# Nanobody edits against a universal stress protein

The target is a nucleotide-binding universal stress protein of the UspA family, from Halobacteriales.

Target sequence: MTERVLLPLDGNDHGRRAYEHAAQLFPEATFVLLHVINPSDASVPVDGAMSSFPEGWYDQQQDRAEQVFEGIEERAAADDIETTQVVELGKPTRKILDTAEAENVDHIVMSTHGRQGVSRLLLGSTAETVVRCSSVPVTIAP

Starting nanobody, numbered sequentially: QVQLVETGGGLVQPGGSLRLSCTASGFSPVFFKWTWYRQAPGKQRELVAVINTLIGQTNYTDSVRGRFTISRDNTKNMVYLQMNSLKPEDTAVYYCNVKSTESWGQGTQVTVSS

Here is the predicted structure of the unmutated complex.
Amino acid sequence: MTERVLLPLDGNDHGRRAYEHAAQLFPEATFVLLHVINPSDASVPVDGAMSSFPEGWYDQQQDRAEQVFEGIEERAAADDIETTQVVELGKPTRKILDTAEAENVDHIVMSTHGRQGVSRLLLGSTAETVVRCSSVPVTIAP
Amino acid sequence: QVQLVETGGGLVQPGGSLRLSCTASGFSPVFFKWTWYRQAPGKQRELVAVINTLIGQTNYTDSVRGRFTISRDNTKNMVYLQMNSLKPEDTAVYYCNVKSTESWGQGTQVTVSS
Repeated sequence: MTERVLLPLDGNDHGRRAYEHAAQLFPEATFVLLHVINPSDASVPVDGAMSSFPEGWYDQQQDRAEQVFEGIEERAAADDIETTQVVELGKPTRKILDTAEAENVDHIVMSTHGRQGVSRLLLGSTAETVVRCSSVPVTIAP
Repeated sequence: QVQLVETGGGLVQPGGSLRLSCTASGFSPVFFKWTWYRQAPGKQRELVAVINTLIGQTNYTDSVRGRFTISRDNTKNMVYLQMNSLKPEDTAVYYCNVKSTESWGQGTQVTVSS
């Protein structure tokens, strides 16, 4: 049975570090690459209607998801790691946990917000909630 | 690179039915908006049906509403266009798309003729 590792990705250095860490720990696993689109970041109320986004918005989110996955997919191909892509619309914590169940993952690997100068590692609210609520092991990559 | 493959076209009599399939490769099922278009000879490509898979909404151009149904296979990276009560004016090459831009498949020919 091949292990399945969930990697939530946002297209920044955090995702790349999480990938590198997961590839070292689980070189034989299948990586489930998840990008969560948070509509709160893009939502603009219009006269009481909450259901419409500009028509080009979905194209932009599709382009963003492609960019988020592309760098990781190139690295995974070089490392001979099998990947599966998932994109969800909603709150990051909810969709990370839901995807872990739906994809039958064995492990979640996330990153911190990284270092700020010489300051300590910062654990974001999403990673903190996932660690607290996950039914599978969660690794936080520095 | 998204690759799109349309299948299921053919020759059918008026009133008949066809089911088109569209498979997208190069990405897993991350595609949010799937669109069917058609293009008759000498005419502009026109919208036929849209499904937004993130929110589960469908829309259709007026000339096909009630006759065509767009749907997605939940376990596969593909969408369908069920076409019922076909008319000669539905004759066209049918294309699917997962973006509003540049990547097109070869399309699949639908011919409605007695």

All structures and binding outcomes here come from computation, and none has been measured.

## The CDR1 and CDR2 loops

Problem: The starting binder has no dependable pose, so its contacts are unknown. After Val30Thr in CDR1 and Asn52Ile in CDR2, is it predicted to bind more or less avidly?

Solution: More avidly, it seems, and this mutant becomes the incumbent. Thr30 grazes target Gln62, while Ile52 rests against target Tyr58. A nonpolar side chain plausibly suits that ring, though either edit could be responsible.

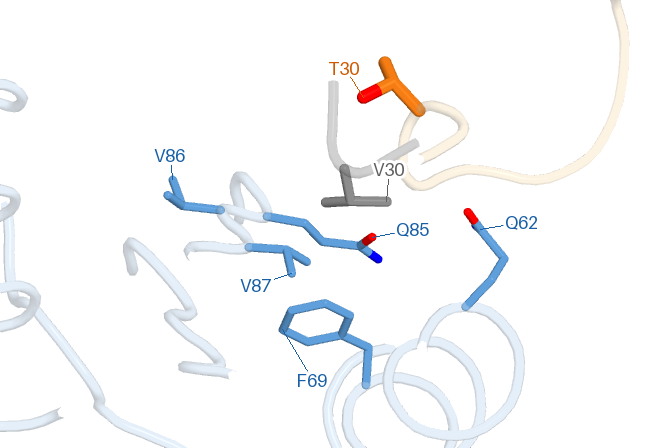
Val30Thr near target Gln62, Phe69 and Gln85, with the old side chain gray, the new one orange and target residues blue. Dashes in these pictures mark polar contacts in a single prediction; some don't hold up in repeat predictions, and the text doesn't count them.

Problem: Binder Lys33 forms a salt bridge with target Asp59, and Ile52 contacts target Tyr58. Do Lys33Tyr and Ile52His make the modelled association less stable?

Solution: Yes, much less stable. The mutant cannot be placed reliably, perhaps because it gives up both a charge pair and a hydrophobic contact.

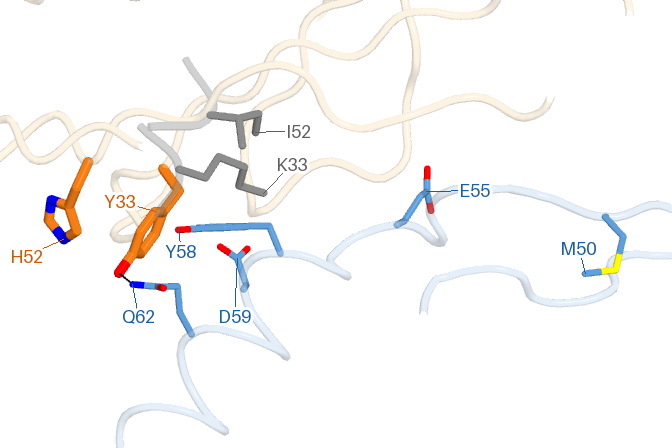
Lys33Tyr and Ile52His near target Tyr58 and Asp59.

Problem: In CDR1, Phe27 leans on target Glu66 and Lys33 pairs with target Asp59. Assuming the Phe27Leu, Lys33Leu mutant were built, would it be expected to beat the incumbent?

Solution: Probably not; it would fall far short. No convincing pose emerges. Leucine cannot balance an aspartate's charge, although the missing ring at 27 may also matter.

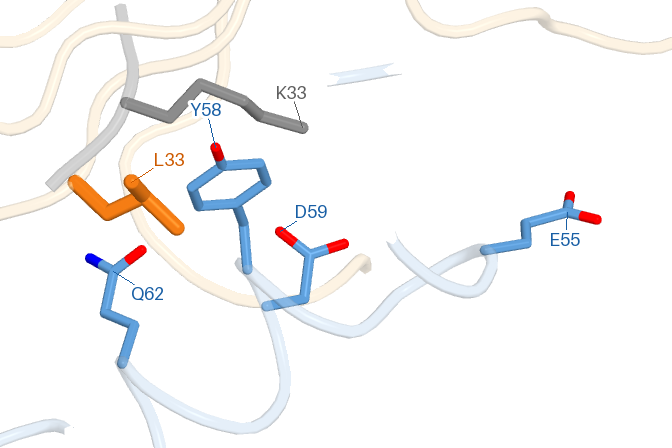
Lys33Leu near target Glu55, Tyr58 and Asp59.

## Around the acidic helix

Problem: Binder Lys33 pairs with target Asp59. Lys99, in CDR3, bridges to target Asp63 and Glu66 and lies against Asp59 and Gln62. Weaker or stronger in prediction: the binder with Lys33Asn and Lys99Ile?

Solution: Far weaker, with no settled pose. Removing two positive charges opposite an acidic helix is the likely cause.

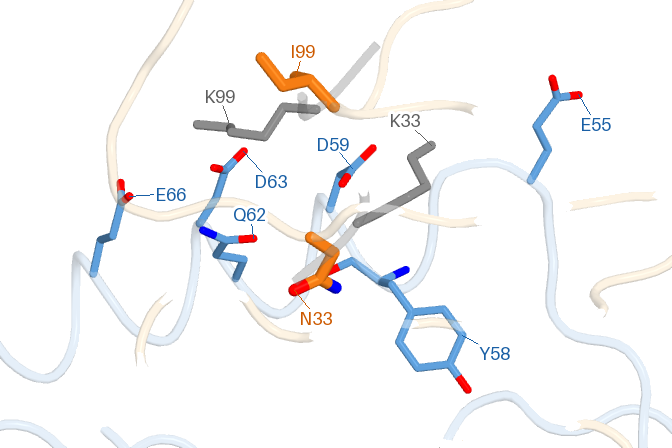
Lys33Asn and Lys99Ile near target Asp59, Asp63 and Glu66.

Problem: Binder Phe32 nestles among target Ile37, Gln61, Gln62, Ala65 and Val87, with a backbone hydrogen bond to Gln62. Lys99 pairs with target Asp63 and Glu66. After Phe32Asn and Lys99Arg, is predicted binding more or less avid?

Solution: Much less avid, and the pose is uncertain. Arginine keeps the charge, so suspicion falls on placing small, polar asparagine in a partly hydrophobic site. A poor arginine fit remains possible.

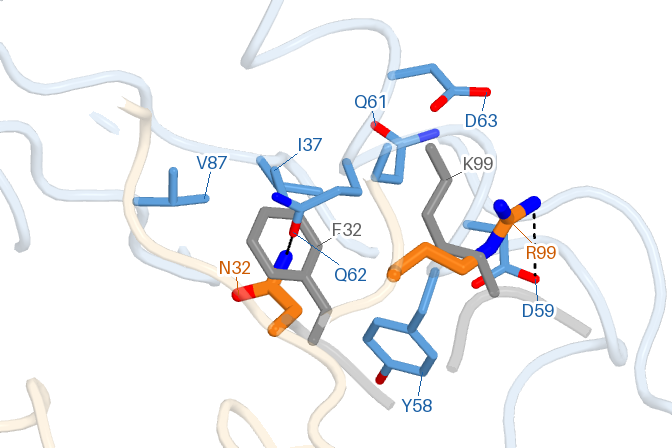
Phe32Asn and Lys99Arg near target Ile37, Gln62, Asp63 and Val87.

## The hydrophobic patch and its surroundings

Problem: In CDR2, Leu54 touches target Tyr58, Val87 and Leu89, and Ile55 touches Leu89. Do Leu54Ile and Ile55Phe make the computed association less stable?

Solution: Yes, it becomes less stable. Phe55 reaches target Phe53, Tyr58 and Leu89, and CDR1 gains contacts, but Ile54 keeps only Tyr58 and binder Lys33 loses its salt bridge. The bulky ring may disturb its neighbours' fit.

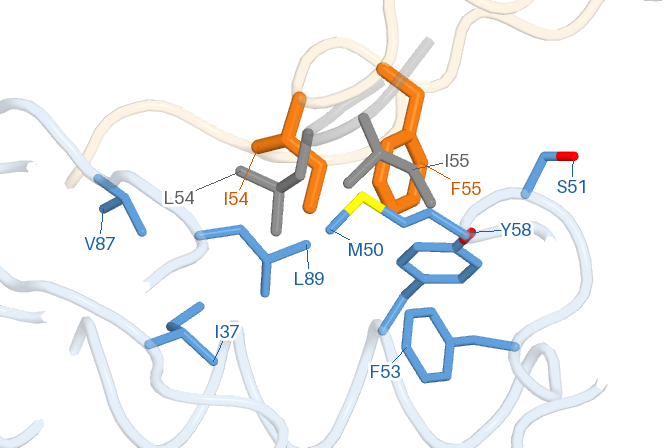
Leu54Ile and Ile55Phe near target Phe53, Tyr58, Val87 and Leu89.

Problem: Binder Phe27 rests on target Glu66, while Ser28 brushes target Glu66 and Gln85. Would a Phe27Tyr, Ser28Tyr mutant be expected to outbind the incumbent?

Solution: Probably not; they would be about even, so the incumbent stays. Tyr27 lies on target Glu73, Tyr28 takes over Glu66, and binder Phe32 loses target Ala65. The rings appear merely to redistribute contact.

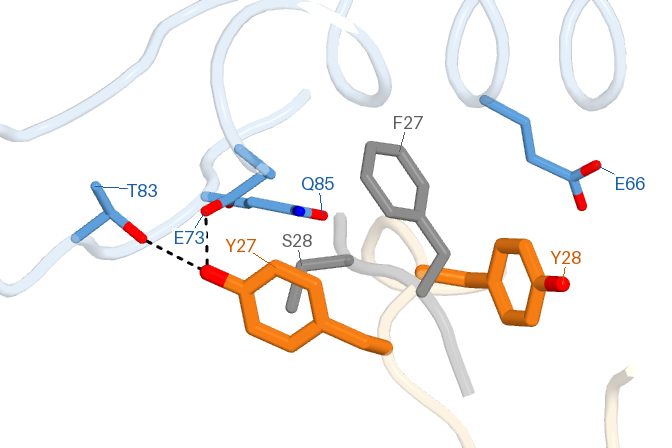
Phe27Tyr and Ser28Tyr near target Glu66 and Glu73, with the old binder laid onto the new pose.

Problem: Binder Ile55 contacts target Leu89, and Ser100 in CDR3 hydrogen-bonds to target Asp59. Weaker or stronger, as modelled: the binder with Ile55Ala and Ser100Asp?

Solution: Far weaker, and no trustworthy pose results. Alanine probably falls short of Leu89, while the new aspartate may be repelled by Asp59.

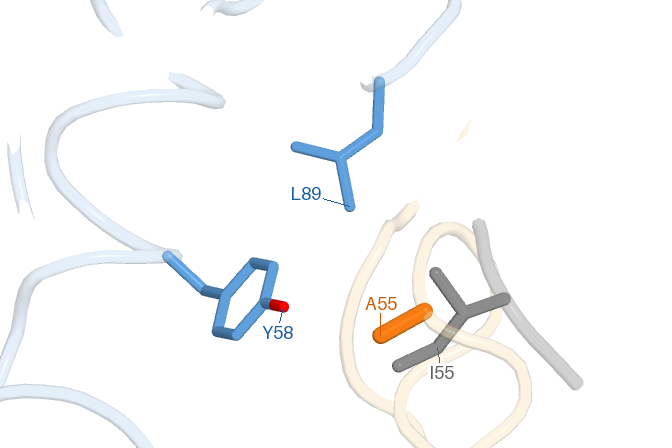
Ile55Ala near target Tyr58 and Leu89.

Problem: Binder Thr30 grazes target Gln62, Ile52 meets target Tyr58, and Leu54 covers target Tyr58, Val87 and Leu89. After Thr30Tyr, Ile52Thr and Leu54Arg, is binding expected to be more or less avid?

Solution: Much less avid, with the binder's placement unresolved. Polar and charged side chains probably suit this hydrophobic patch poorly, though the extra bulk at 30 could contribute.

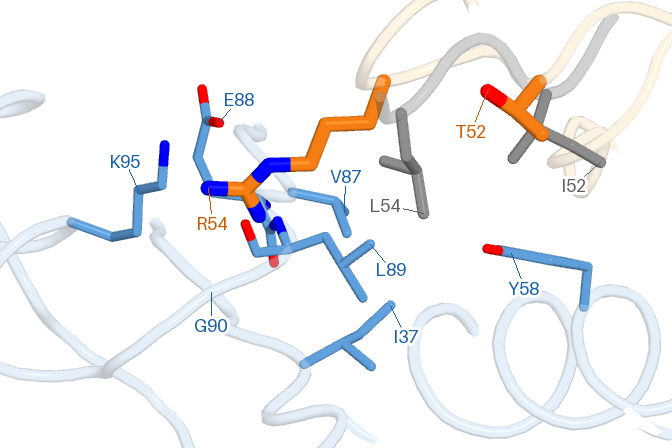
Ile52Thr and Leu54Arg near target Tyr58, Val87 and Leu89, with the mutant laid onto the earlier design's pose.

Problem: Binder Phe32 sits between target Ile37, Val87 and the helix carrying Gln61 and Gln62. Gln57, in CDR2, just reaches target Met50. Do Phe32Tyr and Gln57Pro make the predicted association less stable?

Solution: Yes, stability falls and the pose becomes doubtful. The added hydroxyl may be hard to accommodate, or proline may distort CDR2.

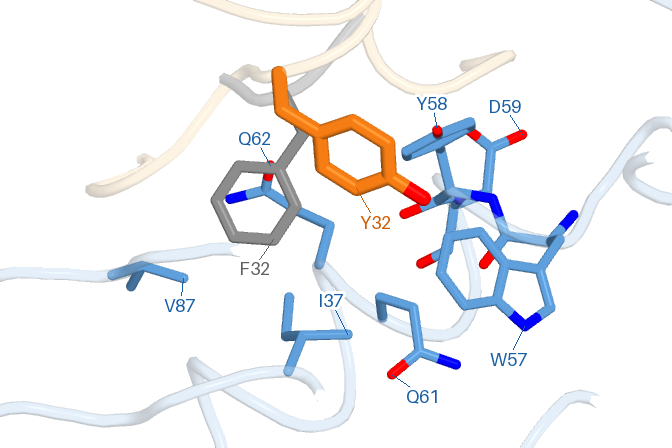
Phe32Tyr near target Ile37, Gln61 and Val87, with the mutant laid onto the earlier design's pose.

Problem: Binder Ile55 touches target Leu89, and Ser100 hydrogen-bonds to target Asp59. If built, would the Ile55Leu, Ser100Ile mutant be predicted to beat the incumbent?

Solution: Probably not; it would fall short, and it lacks a reliable pose. Isoleucine at 100 has no hydroxyl to offer Asp59, and leucine's different branching may also cost something.

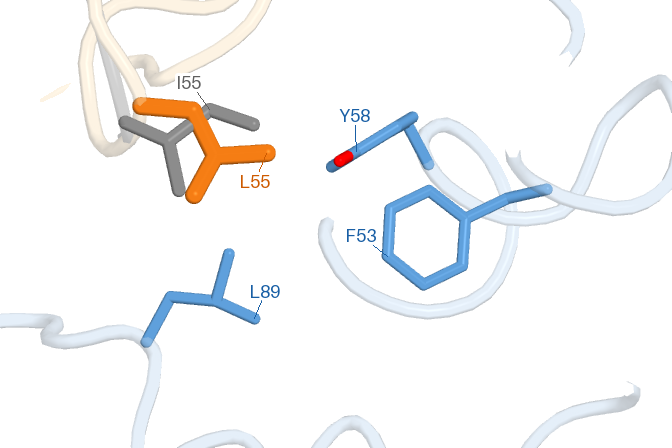
Ile55Leu near target Phe53, Tyr58 and Leu89.

## Where the helix meets the strand

Problem: In CDR1, Ser28 skims target Glu66 and Gln85, Pro29 lies on target Phe69 and Val87, and Phe32 occupies the site by target Ile37 and Val87. Weaker or stronger in prediction: the binder with Ser28Thr, Pro29Arg and Phe32Ile?

Solution: Stronger, and all three edits enter the incumbent. Thr28 hydrogen-bonds to target Glu66. Arg29 forms a salt bridge with target Glu73, hydrogen-bonds to Thr83 and lies along Gln85. Ile32 keeps the old contacts except target Ala65. Binder Phe27 moves from target Glu66 to Glu73, and Thr30 gains target Gln85 and Val87. The new polar network plausibly helps, but no edit is isolated.

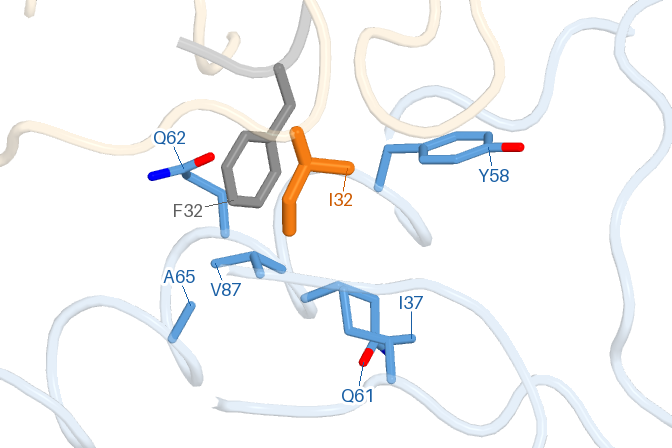
Phe32Ile among target Ile37, Gln61, Gln62 and Val87.

Problem: Binder Thr28 hydrogen-bonds to target Glu66, and Lys99 bridges to target Asp63 and Glu66. After Thr28Val and Lys99Leu, does the modelled binder bind more or less avidly?

Solution: Less avidly, it seems. Val28 still touches Glu66 without the hydrogen bond, and Leu99 only skims target Gln62 and Glu66. The pose shifts, and binder Thr30 loses hydrogen bonds while Phe27 and Arg29 gain backbone bonds to target Gln85. These apparently cannot replace the lost polar pairings.

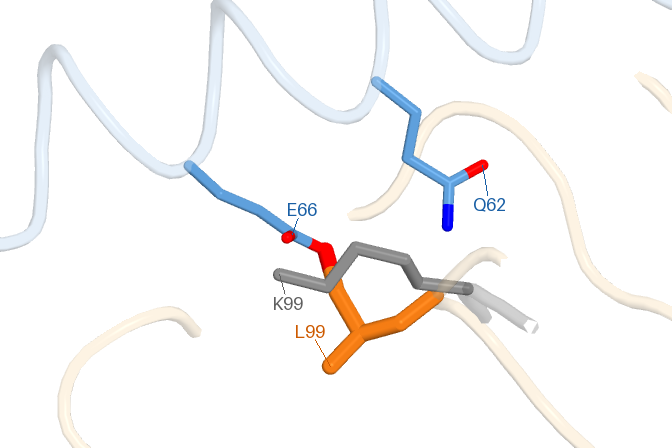
Lys99Leu near target Gln62 and Glu66, with the old binder laid onto the new pose.

Problem: Binder Phe27 covers target Glu70 and Glu73, Ile32 reaches target Ile37, Gln61, Gln62 and Val87, and Ser100 hydrogen-bonds to target Asp59. Do Phe27Val, Ile32Phe and Ser100Thr make the computed association less stable?

Solution: Yes, by a large margin. In a shifted pose, Val27 makes no lasting contact, Phe32 keeps only Gln61 and Gln62, and Thr100 hardly reaches the target. Binder Arg29 trades target Glu73 and Thr83 for Glu66. Phenylalanine served at 32 earlier, so the cause may lie in the other edits or the altered loop around it.

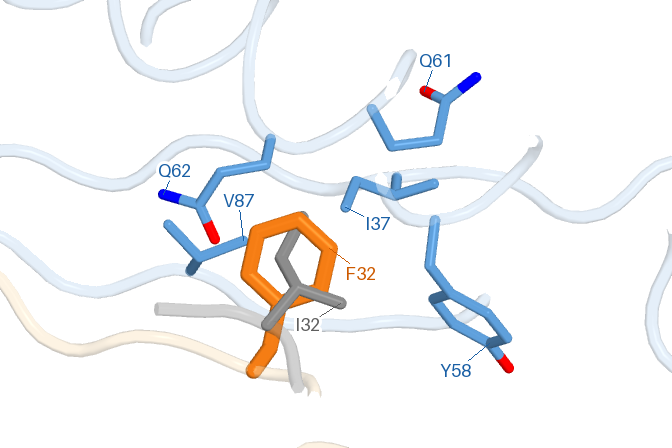
Ile32Phe near target Ile37, Gln61, Gln62 and Val87.

Problem: Binder Leu54 now contacts target Val87, Glu88 and Leu89, while Ser100 touches target Glu55 and hydrogen-bonds to Asp59. Assuming the Leu54Ile, Ser100Arg mutant were built, would it be expected to beat the incumbent?

Solution: Most likely, yes, and both edits are carried forward. Arg100 keeps a backbone bond to Asp59 and adds a salt bridge, while Ile54 spans target Tyr58, Val87 and Leu89. Binder Phe27 and Arg29 gain backbone bonds to target Gln85, though Lys33 loses some packing. The added charge is an attractive explanation, but Ile54 may share the credit; its earlier setback came alongside Ile55Phe.

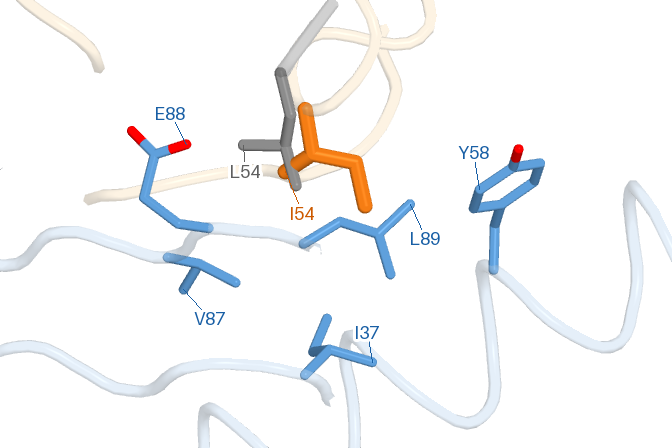
Leu54Ile near target Tyr58, Val87 and Leu89.

Problem: Binder Thr30 makes backbone bonds to target Gln62 and Gln85 and touches Phe69. Ile32 contacts target Tyr58, Gln61, Gln62 and Val87. Weaker or stronger, as predicted: the binder with Thr30Glu and Ile32Leu?

Solution: Weaker. Glu30 lies along target Gln85, Val86 and Val87, losing Phe69 and the Gln85 bond. Leu32 swaps target Tyr58 for Ile37, and binder Ile54 loses target Val87. Negative charge may be unwelcome on this acidic target, or leucine may fit less well.

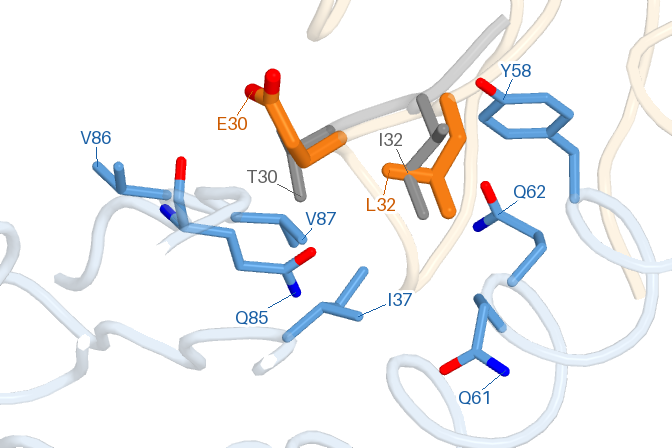
Thr30Glu and Ile32Leu near target Ile37, Gln62, Gln85 and Val87.

## What this target wants

The best design carries Ser28Thr, Pro29Arg, Val30Thr, Phe32Ile, Asn52Ile, Leu54Ile and Ser100Arg. Its predicted binding is far better than the start's, with moderate confidence in the interface.

Final sequence: QVQLVETGGGLVQPGGSLRLSCTASGFTRTFIKWTWYRQAPGKQRELVAVIITIIGQTNYTDSVRGRFTISRDNTKNMVYLQMNSLKPEDTAVYYCNVKRTESWGQGTQVTVSS

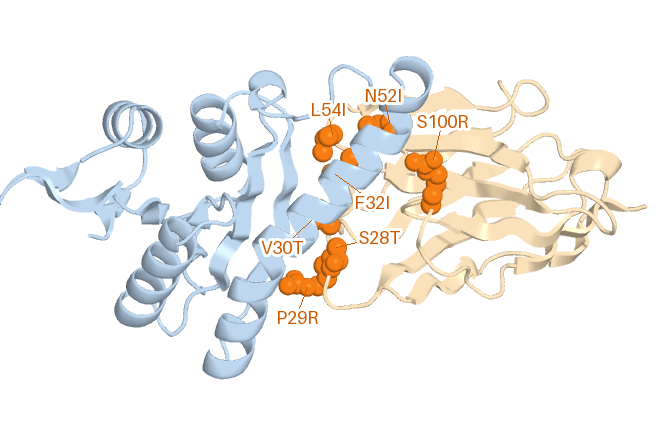
The whole final complex, with the target pale blue, the binder pale orange and side chains that differ from the start as orange spheres.

Every mutant combines edits, so preferences at single positions are inferences. The predictions favor positive charge facing the target's acidic helical surface: binder Lys33 and Arg100 at Asp59, Lys99 at Asp63 and Glu66, and Arg29 at Glu73.

They also favor hydrophobic side chains, here isoleucines, at binder positions 32, 52 and 54, covering target Tyr58, Val87 and Leu89. Position 55 does best left as isoleucine. In CDR1, an aromatic ring at 27 lies over target Glu70, Glu73 and Glu74, Thr28 meets Glu66, and a compact Thr30 accompanies backbone bonds to Gln62 and Gln85.

The predictions argue against removing the lysines, adding acids at 30 or 100, shrinking the ring at 27, or putting polar groups at 32, 52 or 54.